Nanobody recognition of translation initiation factor IF-1 2

The target was translation initiation factor IF-1 2: MAKEDTIQMQGEVLENLPSATFKIKLENGHVVLGHISGKMRMHYIRILPGDKVTVELTPYDLSRARIVFRAK

The starting nanobody, numbered sequentially, was: QVQLAETGGGLVQPGGARTLSCAASESISNFFILGWYRQAPGKPRELVAEIFYGGKTRYGDSLKGRFTISRDNAANTVNLQMNNLAPEDTALYYCNAKGVENLRTQEYWGQGTQVTVSS

Here is the predicted structure of the unmutated complex.
């Protein structure tokens, strides 16, 4: 997937779910399922409810997002 | 239920221009992708243009130079400017919106507006 085919959005983690997934409320009000990027997993980034995140979505499945950055 | 309504179709002379508009029953900023598709008789529906949340655009392979998609937040419409129209552009043009509801991708379509380019 080329980078120009992704949608980048801000969101807030609502809750942690089984299998290392997260419920995320996006800035446009929609709720999607997120997973952490491999880069963040390699750096042992912990995601908690209330965290502000940047996610990437593809046009092929807008209900799922990849968490690529966690704000402080 | 989201509703989309297209306007602006009609008969156009070759080389002419036309703007299509799509009005939505809710704020267009609520969608992830807004777009225009077209279908000529006997052919599959094909992508004309999409505009993503944040403003990024994509066009069908041969259409970028003649067609421009834009959003008009004040009018709450997504618009398709079509220039240098040719008979092969004759089709039913559909507005499309993509969002998410209940953790599932949702897709909405208008009824379509006919554009006919006569020689």
């Amino acid at each position: 997937m080329a980078k120009e085919d992704t949608i980048q959005m801000q969101g807030e983690v609502l809750e942690n779910l089984p299998s290392a997934t997260f419920k995320i409320k996006l800035e446009n009000g929609h709720v999607v399922l997120g997973h952490i990027s491999g880069k963040m997993r390699m750096h042992y980034i912990r995601i908690l409810p209330g965290d502000k995140v940047t996610v990437e979505l593809t046009p092929y499945d807008l209900s799922r997002a990849r968490i690529v950055f966690r704000a402080k | 239920q989201v509703q989309l309504a297209e306007t602006g179709g009609g008969l156009v002379q070759p080389g002419g221009a036309r703007t299509l508009s799509c009005a939505a029953s809710e704020s267009i900023s609520n969608f992830f992708i807004l777009g225009w598709y077209r279908q000529a008789p006997g052919k599959p529906r094909e992508l004309v243009a999409e505009i993503f949340y944040g403003g990024k655009t994509r066009y069908g392979d041969s259409l970028k130079g003649r067609f421009t998609i834009s959003r008009d937040n004040a009018a709450n419409t997504v618009n398709l400017q079509m220039n240098n129209l040719a008979p092969e552009d004759t089709a039913l043009y559909y507005c499309n919106a993509k969002g998410v509801e209940n953790l599932r991708t949702q897709e909405y379509w208008g009824q379509g507006t006919q554009v006919t380019v006569s020689s």

Every structure and outcome described here was predicted by computation, not measured.

The first round put proline in place of the nanobody's Phe32, aspartate in place of Gly99, isoleucine in place of Val100 and tyrosine in place of Thr105. Phe32, in CDR1, had nestled among the target's Met9, Leu26, Asn28, His30, Leu57 and Leu62, and the others, in CDR3, had all reached Leu62. Compared with the starting sequence, the initial working design, these changes were predicted to reduce affinity. No reliable pose emerged, perhaps because proline could not fill the ring's largely hydrophobic site.

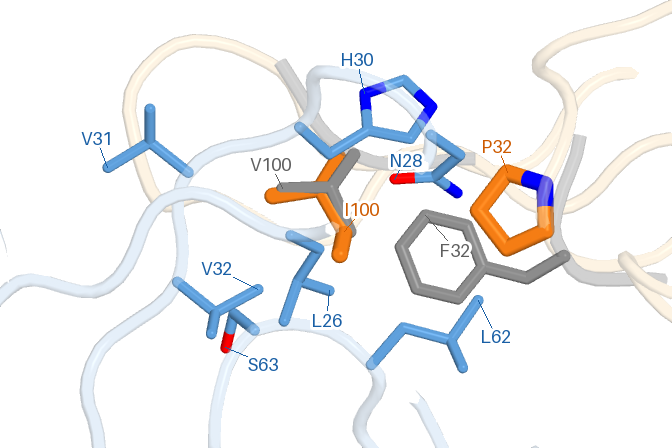
Proline at 32 and isoleucine at 100 (old side chains gray, new orange) with target Leu26, His30, Val32 and Leu62 (blue). Each close-up shows one of several predicted models, with close polar atoms joined by dashes; the discussion ignores those that don't recur across predictions.

Isoleucine was next tried alone in place of Thr105, which had hydrogen-bonded to the backbone of the target's Leu62. The mutant was expected to bind less avidly than the working design. Its placement was uncertain, but isoleucine lacks a hydroxyl, suggesting that the polar bond mattered.

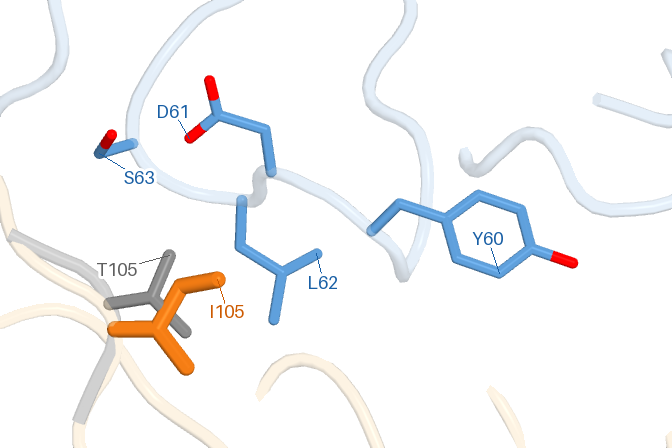
Isoleucine at 105 with target Tyr60, Asp61, Leu62 and Ser63.

Tryptophan in place of Phe32 came with phenylalanine in place of Tyr53, a CDR2 residue that lay against the target's Met9, Glu27 and Asn28 and hydrogen-bonded to Glu27. The pair likely made a looser binder, according to the prediction. Without a dependable pose, crowding at 32 and the missing hydroxyl at 53 were both plausible causes.

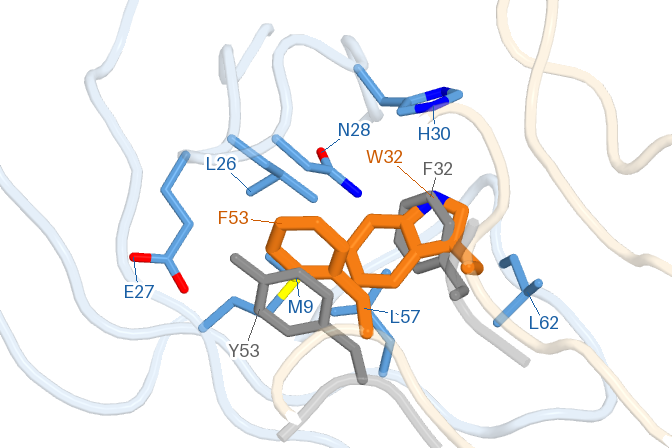
Tryptophan at 32 and phenylalanine at 53 with target Met9, Leu26, Glu27 and Leu62.

Another round placed histidine at both Ile33 and Tyr53, tyrosine in place of Arg104 and arginine in place of Thr105. Ile33 had rested on the target's Ile7, Pro59 and Leu62, while Arg104 only grazed Ser63. Affinity was predicted to fall sharply below the working design's. No trustworthy complex resulted; polar histidine may have suited Ile33's nonpolar surroundings poorly.

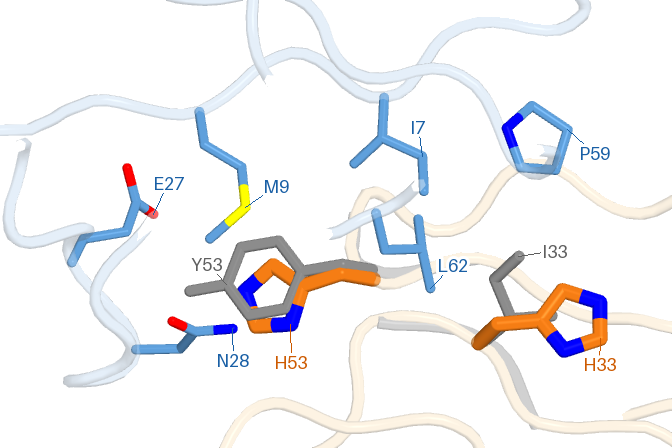
Histidines at 33 and 53, overlaid on the earlier pose, with target Ile7, Met9, Glu27 and Pro59.

Valine in place of Arg58 accompanied aspartate in place of Leu103. Arg58 had formed a salt bridge with the target's Asp5, and Leu103 had covered the strand residues Val31, Val32 and Leu33. The mutant was expected to bind less avidly. Its pose was unresolved, though a carboxylate would probably be costly against that greasy strand.

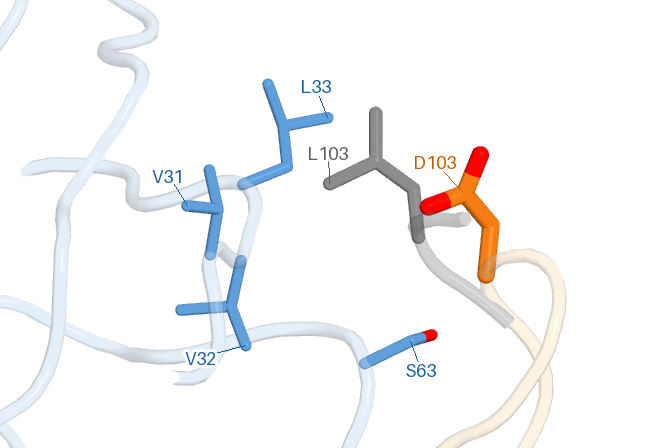
Aspartate at 103 with target Val31, Val32, Leu33 and Ser63.

Isoleucine in place of Leu103 and leucine in place of Arg104 altered that strand contact and its barely engaged neighbor. The modelled result was a looser binder, with no convincing pose. Branching nearer the backbone at 103 may have spoiled the fit, or losing the charge at 104 may have mattered.

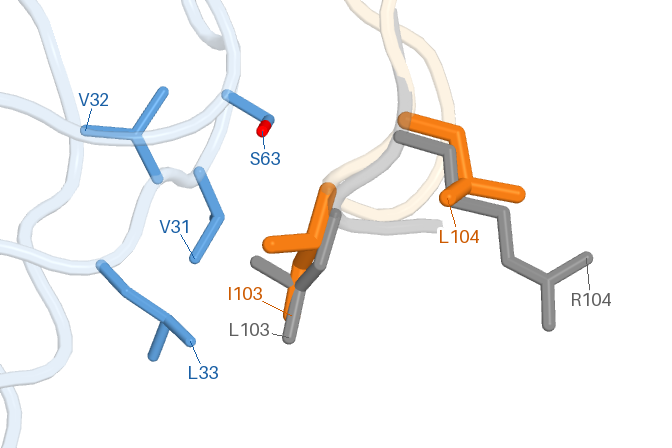
Isoleucine at 103 and leucine at 104 with target Val31, Val32, Leu33 and Ser63.

Tyrosine in place of the enclosed Phe32, with serine in place of the salt-bridging Arg58, was predicted to reduce affinity. The complex could not be placed with confidence. An added hydroxyl may have been awkward among the target's leucines, although its effect was not isolated.

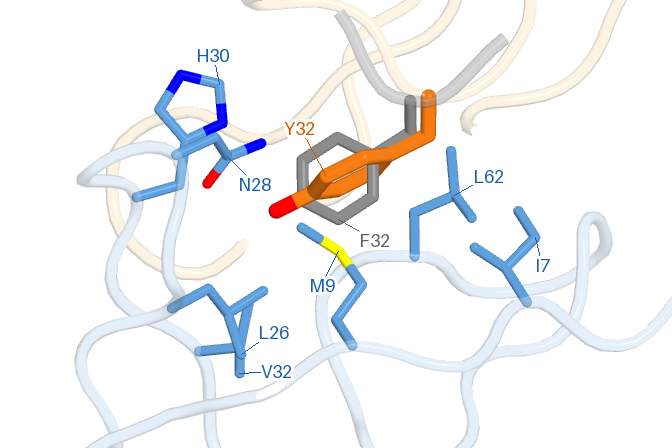
Tyrosine at 32 with target Met9, Leu26, His30 and Leu62.

The next round put tyrosine in place of Asn30, leucine in place of Phe52, methionine in place of Tyr53 and arginine in place of Leu103. Asn30 had made a backbone hydrogen bond to the target's His30, and Phe52 had leaned on Ile7. The mutant was expected to bind less avidly and had no settled pose. Removing aromatic rings from CDR2 or charging position 103 could each have contributed.

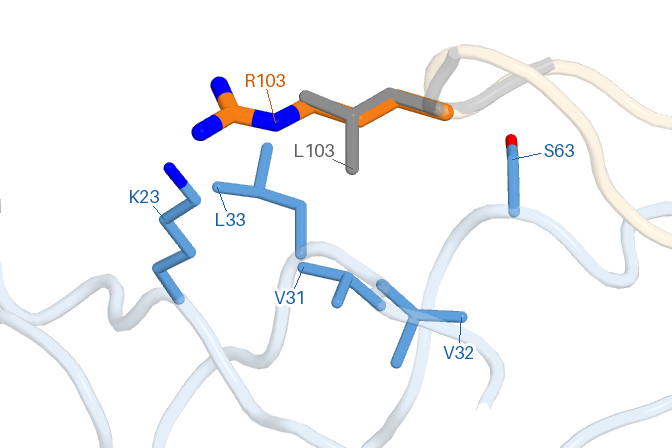
Arginine at 103 with target Lys23, Val31, Val32 and Leu33.

Tryptophan was then tried alone in place of Phe52, whose only partner had been the target's Ile7. It likely made a tighter binder in the model and entered the working design. The indole spread across the target's Asp5, Thr6, Ile7 and Pro59. This broader coverage apparently outweighed losing Arg58's salt bridge and Tyr53's contact with the target's Asn28.

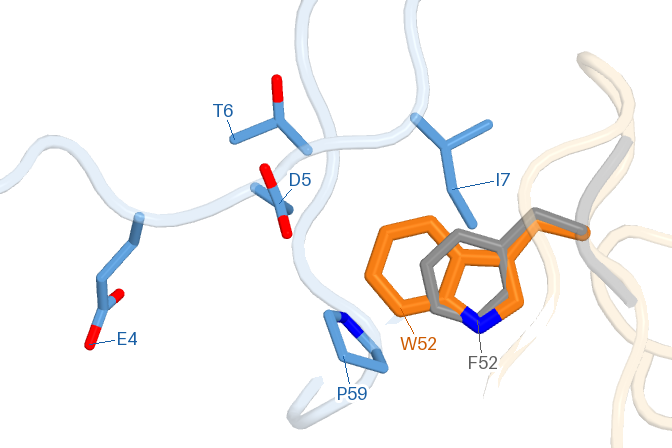
Tryptophan at 52 with target Asp5, Thr6, Ile7 and Pro59.

Leucine in place of Gly99, which now just brushed the target's His30, was predicted to enhance affinity and was kept. Leucine packed against His30, while Phe32 gained contact with the target's Asn28 and Tyr53 with Ile7. The side chain probably filled space that glycine had left empty.

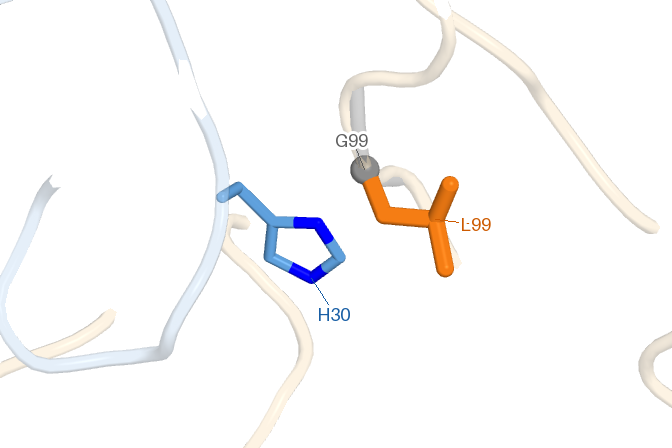
Leucine at 99 with target His30.

Histidine in place of Trp52 changed the ring spanning the target's Asp5 to Ile7 and Pro59. This mutant was expected to bind less avidly than the working design. Histidine reached only Ile7, and a salt bridge from the binder's Lys56 to the target's Asp5 disappeared. As with phenylalanine, the smaller ring seemed unable to cover the patch.

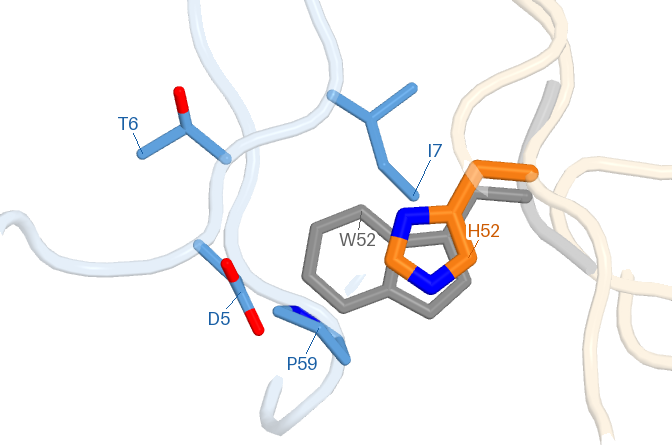
Histidine at 52 with target Asp5, Thr6, Ile7 and Pro59.

Histidine in place of Arg58, by then only skimming the target's Pro59 and Tyr60, came with phenylalanine in place of Leu103 on the hydrophobic strand. The computed binding was neither tighter nor looser, and neither change was kept. His58 scarcely met the target's Asp5, while Phe103 retained the strand contacts, reached Lys23 and made a backbone hydrogen bond to Ser63. The strand evidently had room for a ring, but the added contacts brought no clear net gain.

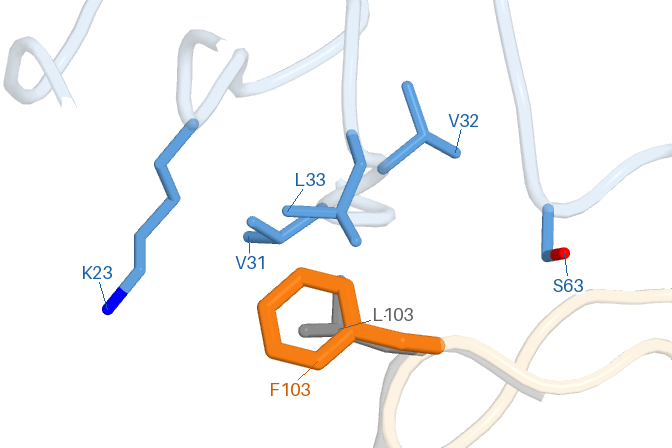
Phenylalanine at 103 with target Lys23, Val31, Val32, Leu33 and Ser63.

Threonine in place of Asn30, glycine in place of Tyr53, phenylalanine in place of Arg58 and arginine in place of Lys98 were tried together. Tyr53 now touched the target's Ile7, Met9 and Glu27, and Lys98 lay against Leu62. The set was predicted to reduce affinity greatly. No credible pose remained, and deleting Tyr53's entire side chain was a plausible cause.

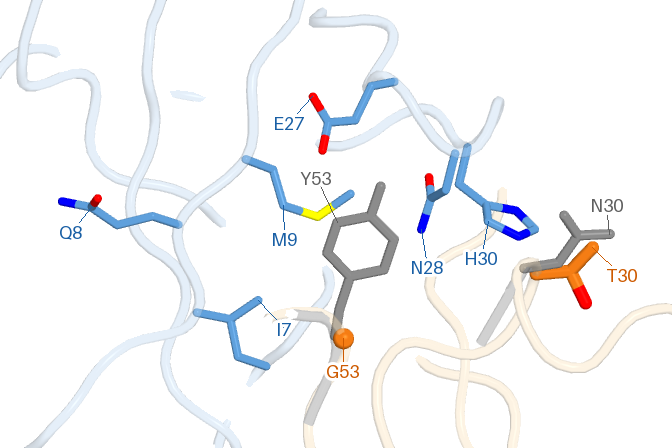
Glycine at 53 and threonine at 30, overlaid on the earlier pose, with target Ile7, Met9, Glu27 and His30.

Leucine alone in place of Tyr53 tested the same site, including its hydrogen bond to the target's Glu27. The mutant was expected to bind far less avidly. Although its pose was indeterminate, the result suggested that hydrophobicity was insufficient here and that the ring, the hydroxyl or both were needed.

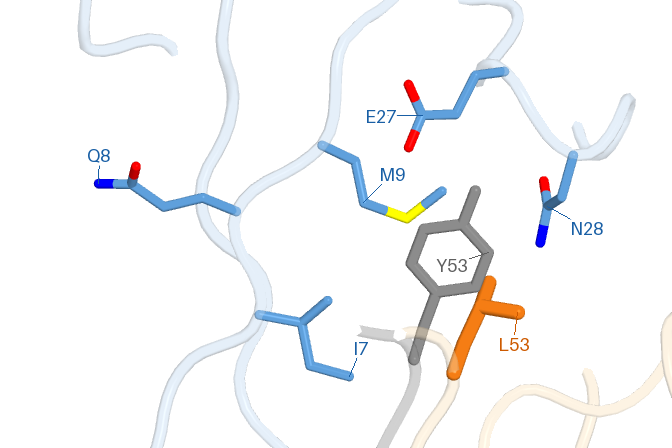
Leucine at 53 with target Ile7, Met9, Glu27 and Asn28.

A further round put tyrosine in place of Phe32, asparagine in place of both Lys56 and Val100, and valine in place of Leu103. Lys56 had paired with the target's Asp5, and Val100 had lain against Val32, Leu62 and Ser63. The prediction was a much looser binder, with no secure pose. Losing a charge pair while disturbing several hydrophobic contacts probably compounded the cost.

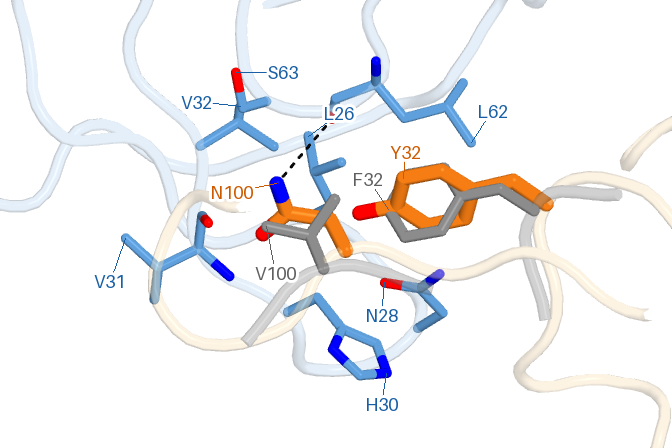
Tyrosine at 32 and asparagine at 100 with target Leu26, His30, Val32 and Leu62.

Tyrosine in place of Ile33, which sat on the target's Ile7, Pro59 and Leu62, was combined with glycine in place of the lightly engaged Arg58. The pair was predicted to reduce affinity. Neither new residue held a steady contact, and Trp52 lost the target's Asp5 and Thr6. Tyrosine may have been too bulky, displacing nearby side chains.

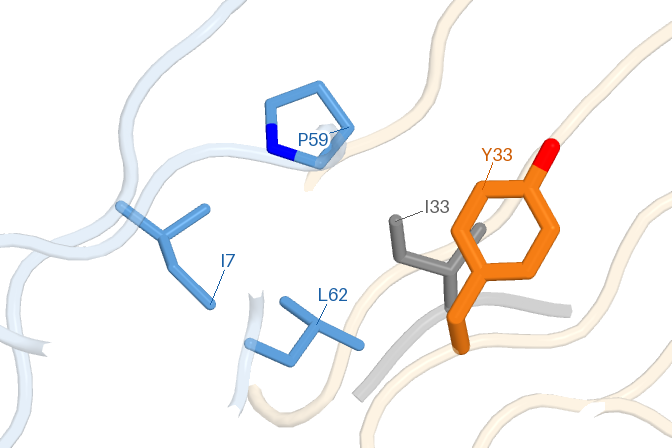
Tyrosine at 33 with target Ile7, Pro59 and Leu62.

In CDR1, tyrosine in place of Ser29, which grazed the target's Asn28, came with serine in place of Asn30, backbone-bonded to the target's His30. The mutant was expected to bind more avidly and became the working design. Both interactions persisted, and Tyr53 lost touch with the target's Ile7, so the contacts did not explain the gain.

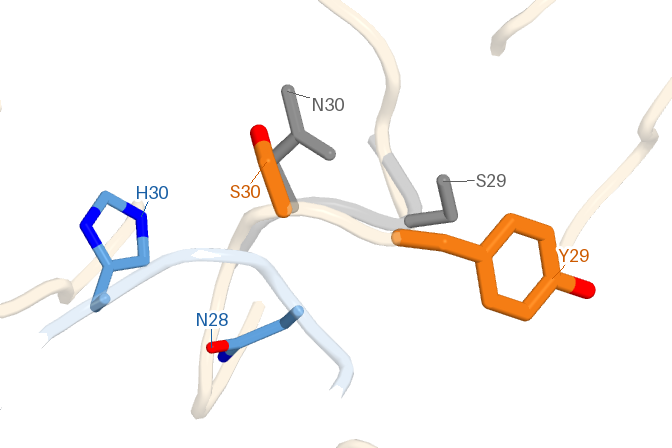
Tyrosine at 29 and serine at 30 with target Asn28 and His30.

Lysine in place of Arg58, proline in place of Glu101, glycine in place of Asn102 and histidine in place of Thr105 followed. Arg58 had barely reached the target's Asp5, Glu101 and Asn102 had no steady partners, and Thr105 still bonded to the backbone of the target's Leu62. The model indicated a likely tighter binder, and all were kept. Lys58 formed a salt bridge with the target's Asp5, Pro101 brushed His30, and His105 retained the hydrogen bond while packing against Tyr60 and Leu62. These gains, perhaps with a reshaped CDR3, apparently outweighed packing lost by Ile33, Lys56 and Val100, though no change could be credited alone.

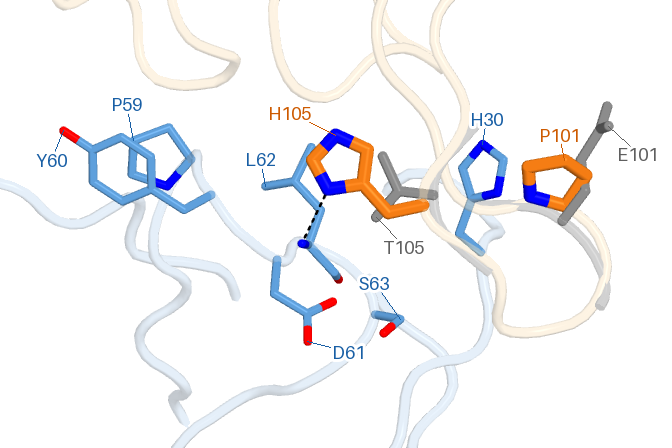
Histidine at 105 and proline at 101 with target His30, Tyr60 and Leu62.

That design was the best overall, with a confidently modelled interface and predicted binding far better than the starting nanobody's: QVQLAETGGGLVQPGGARTLSCAASESIYSFFILGWYRQAPGKPRELVAEIWYGGKTKYGDSLKGRFTISRDNAANTVNLQMNNLAPEDTALYYCNAKLVPGLRHQEYWGQGTQVTVSS

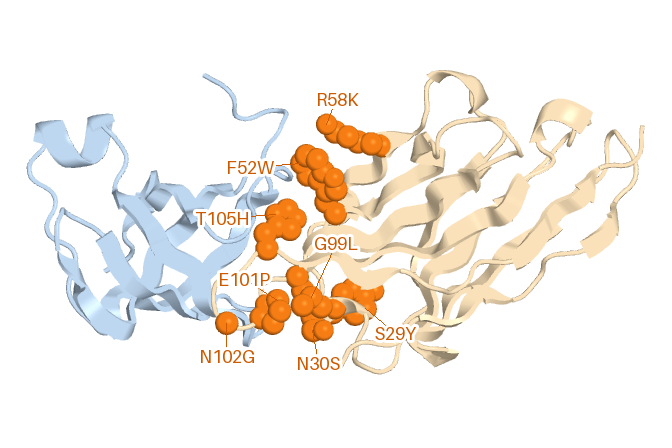
The final complex, with the target pale blue, the binder pale orange and changed side chains as orange spheres.

For this target, the predictions favored a hydrophobic core with polar anchors. Single changes supported a broad tryptophan at binder position 52 over the target's Ile7 and Pro59, tyrosine at 53 beside Met9 and Glu27, leucine at 99 against His30, and a hydrogen-bonding side chain at 105 by the Leu62 backbone. Evidence from grouped changes, and thus less certain, favored phenylalanine at 32, compact aliphatic residues at 33 and 100, leucine or phenylalanine at 103 on the Val31 to Leu33 strand, and lysines at 56 and 58 near the target's acidic Glu4 and Asp5. The predictions argued against smaller rings at 52, leucine at 53 and isoleucine at 105, and more tentatively against replacing Phe32, enlarging Ile33 or putting a charge at 103.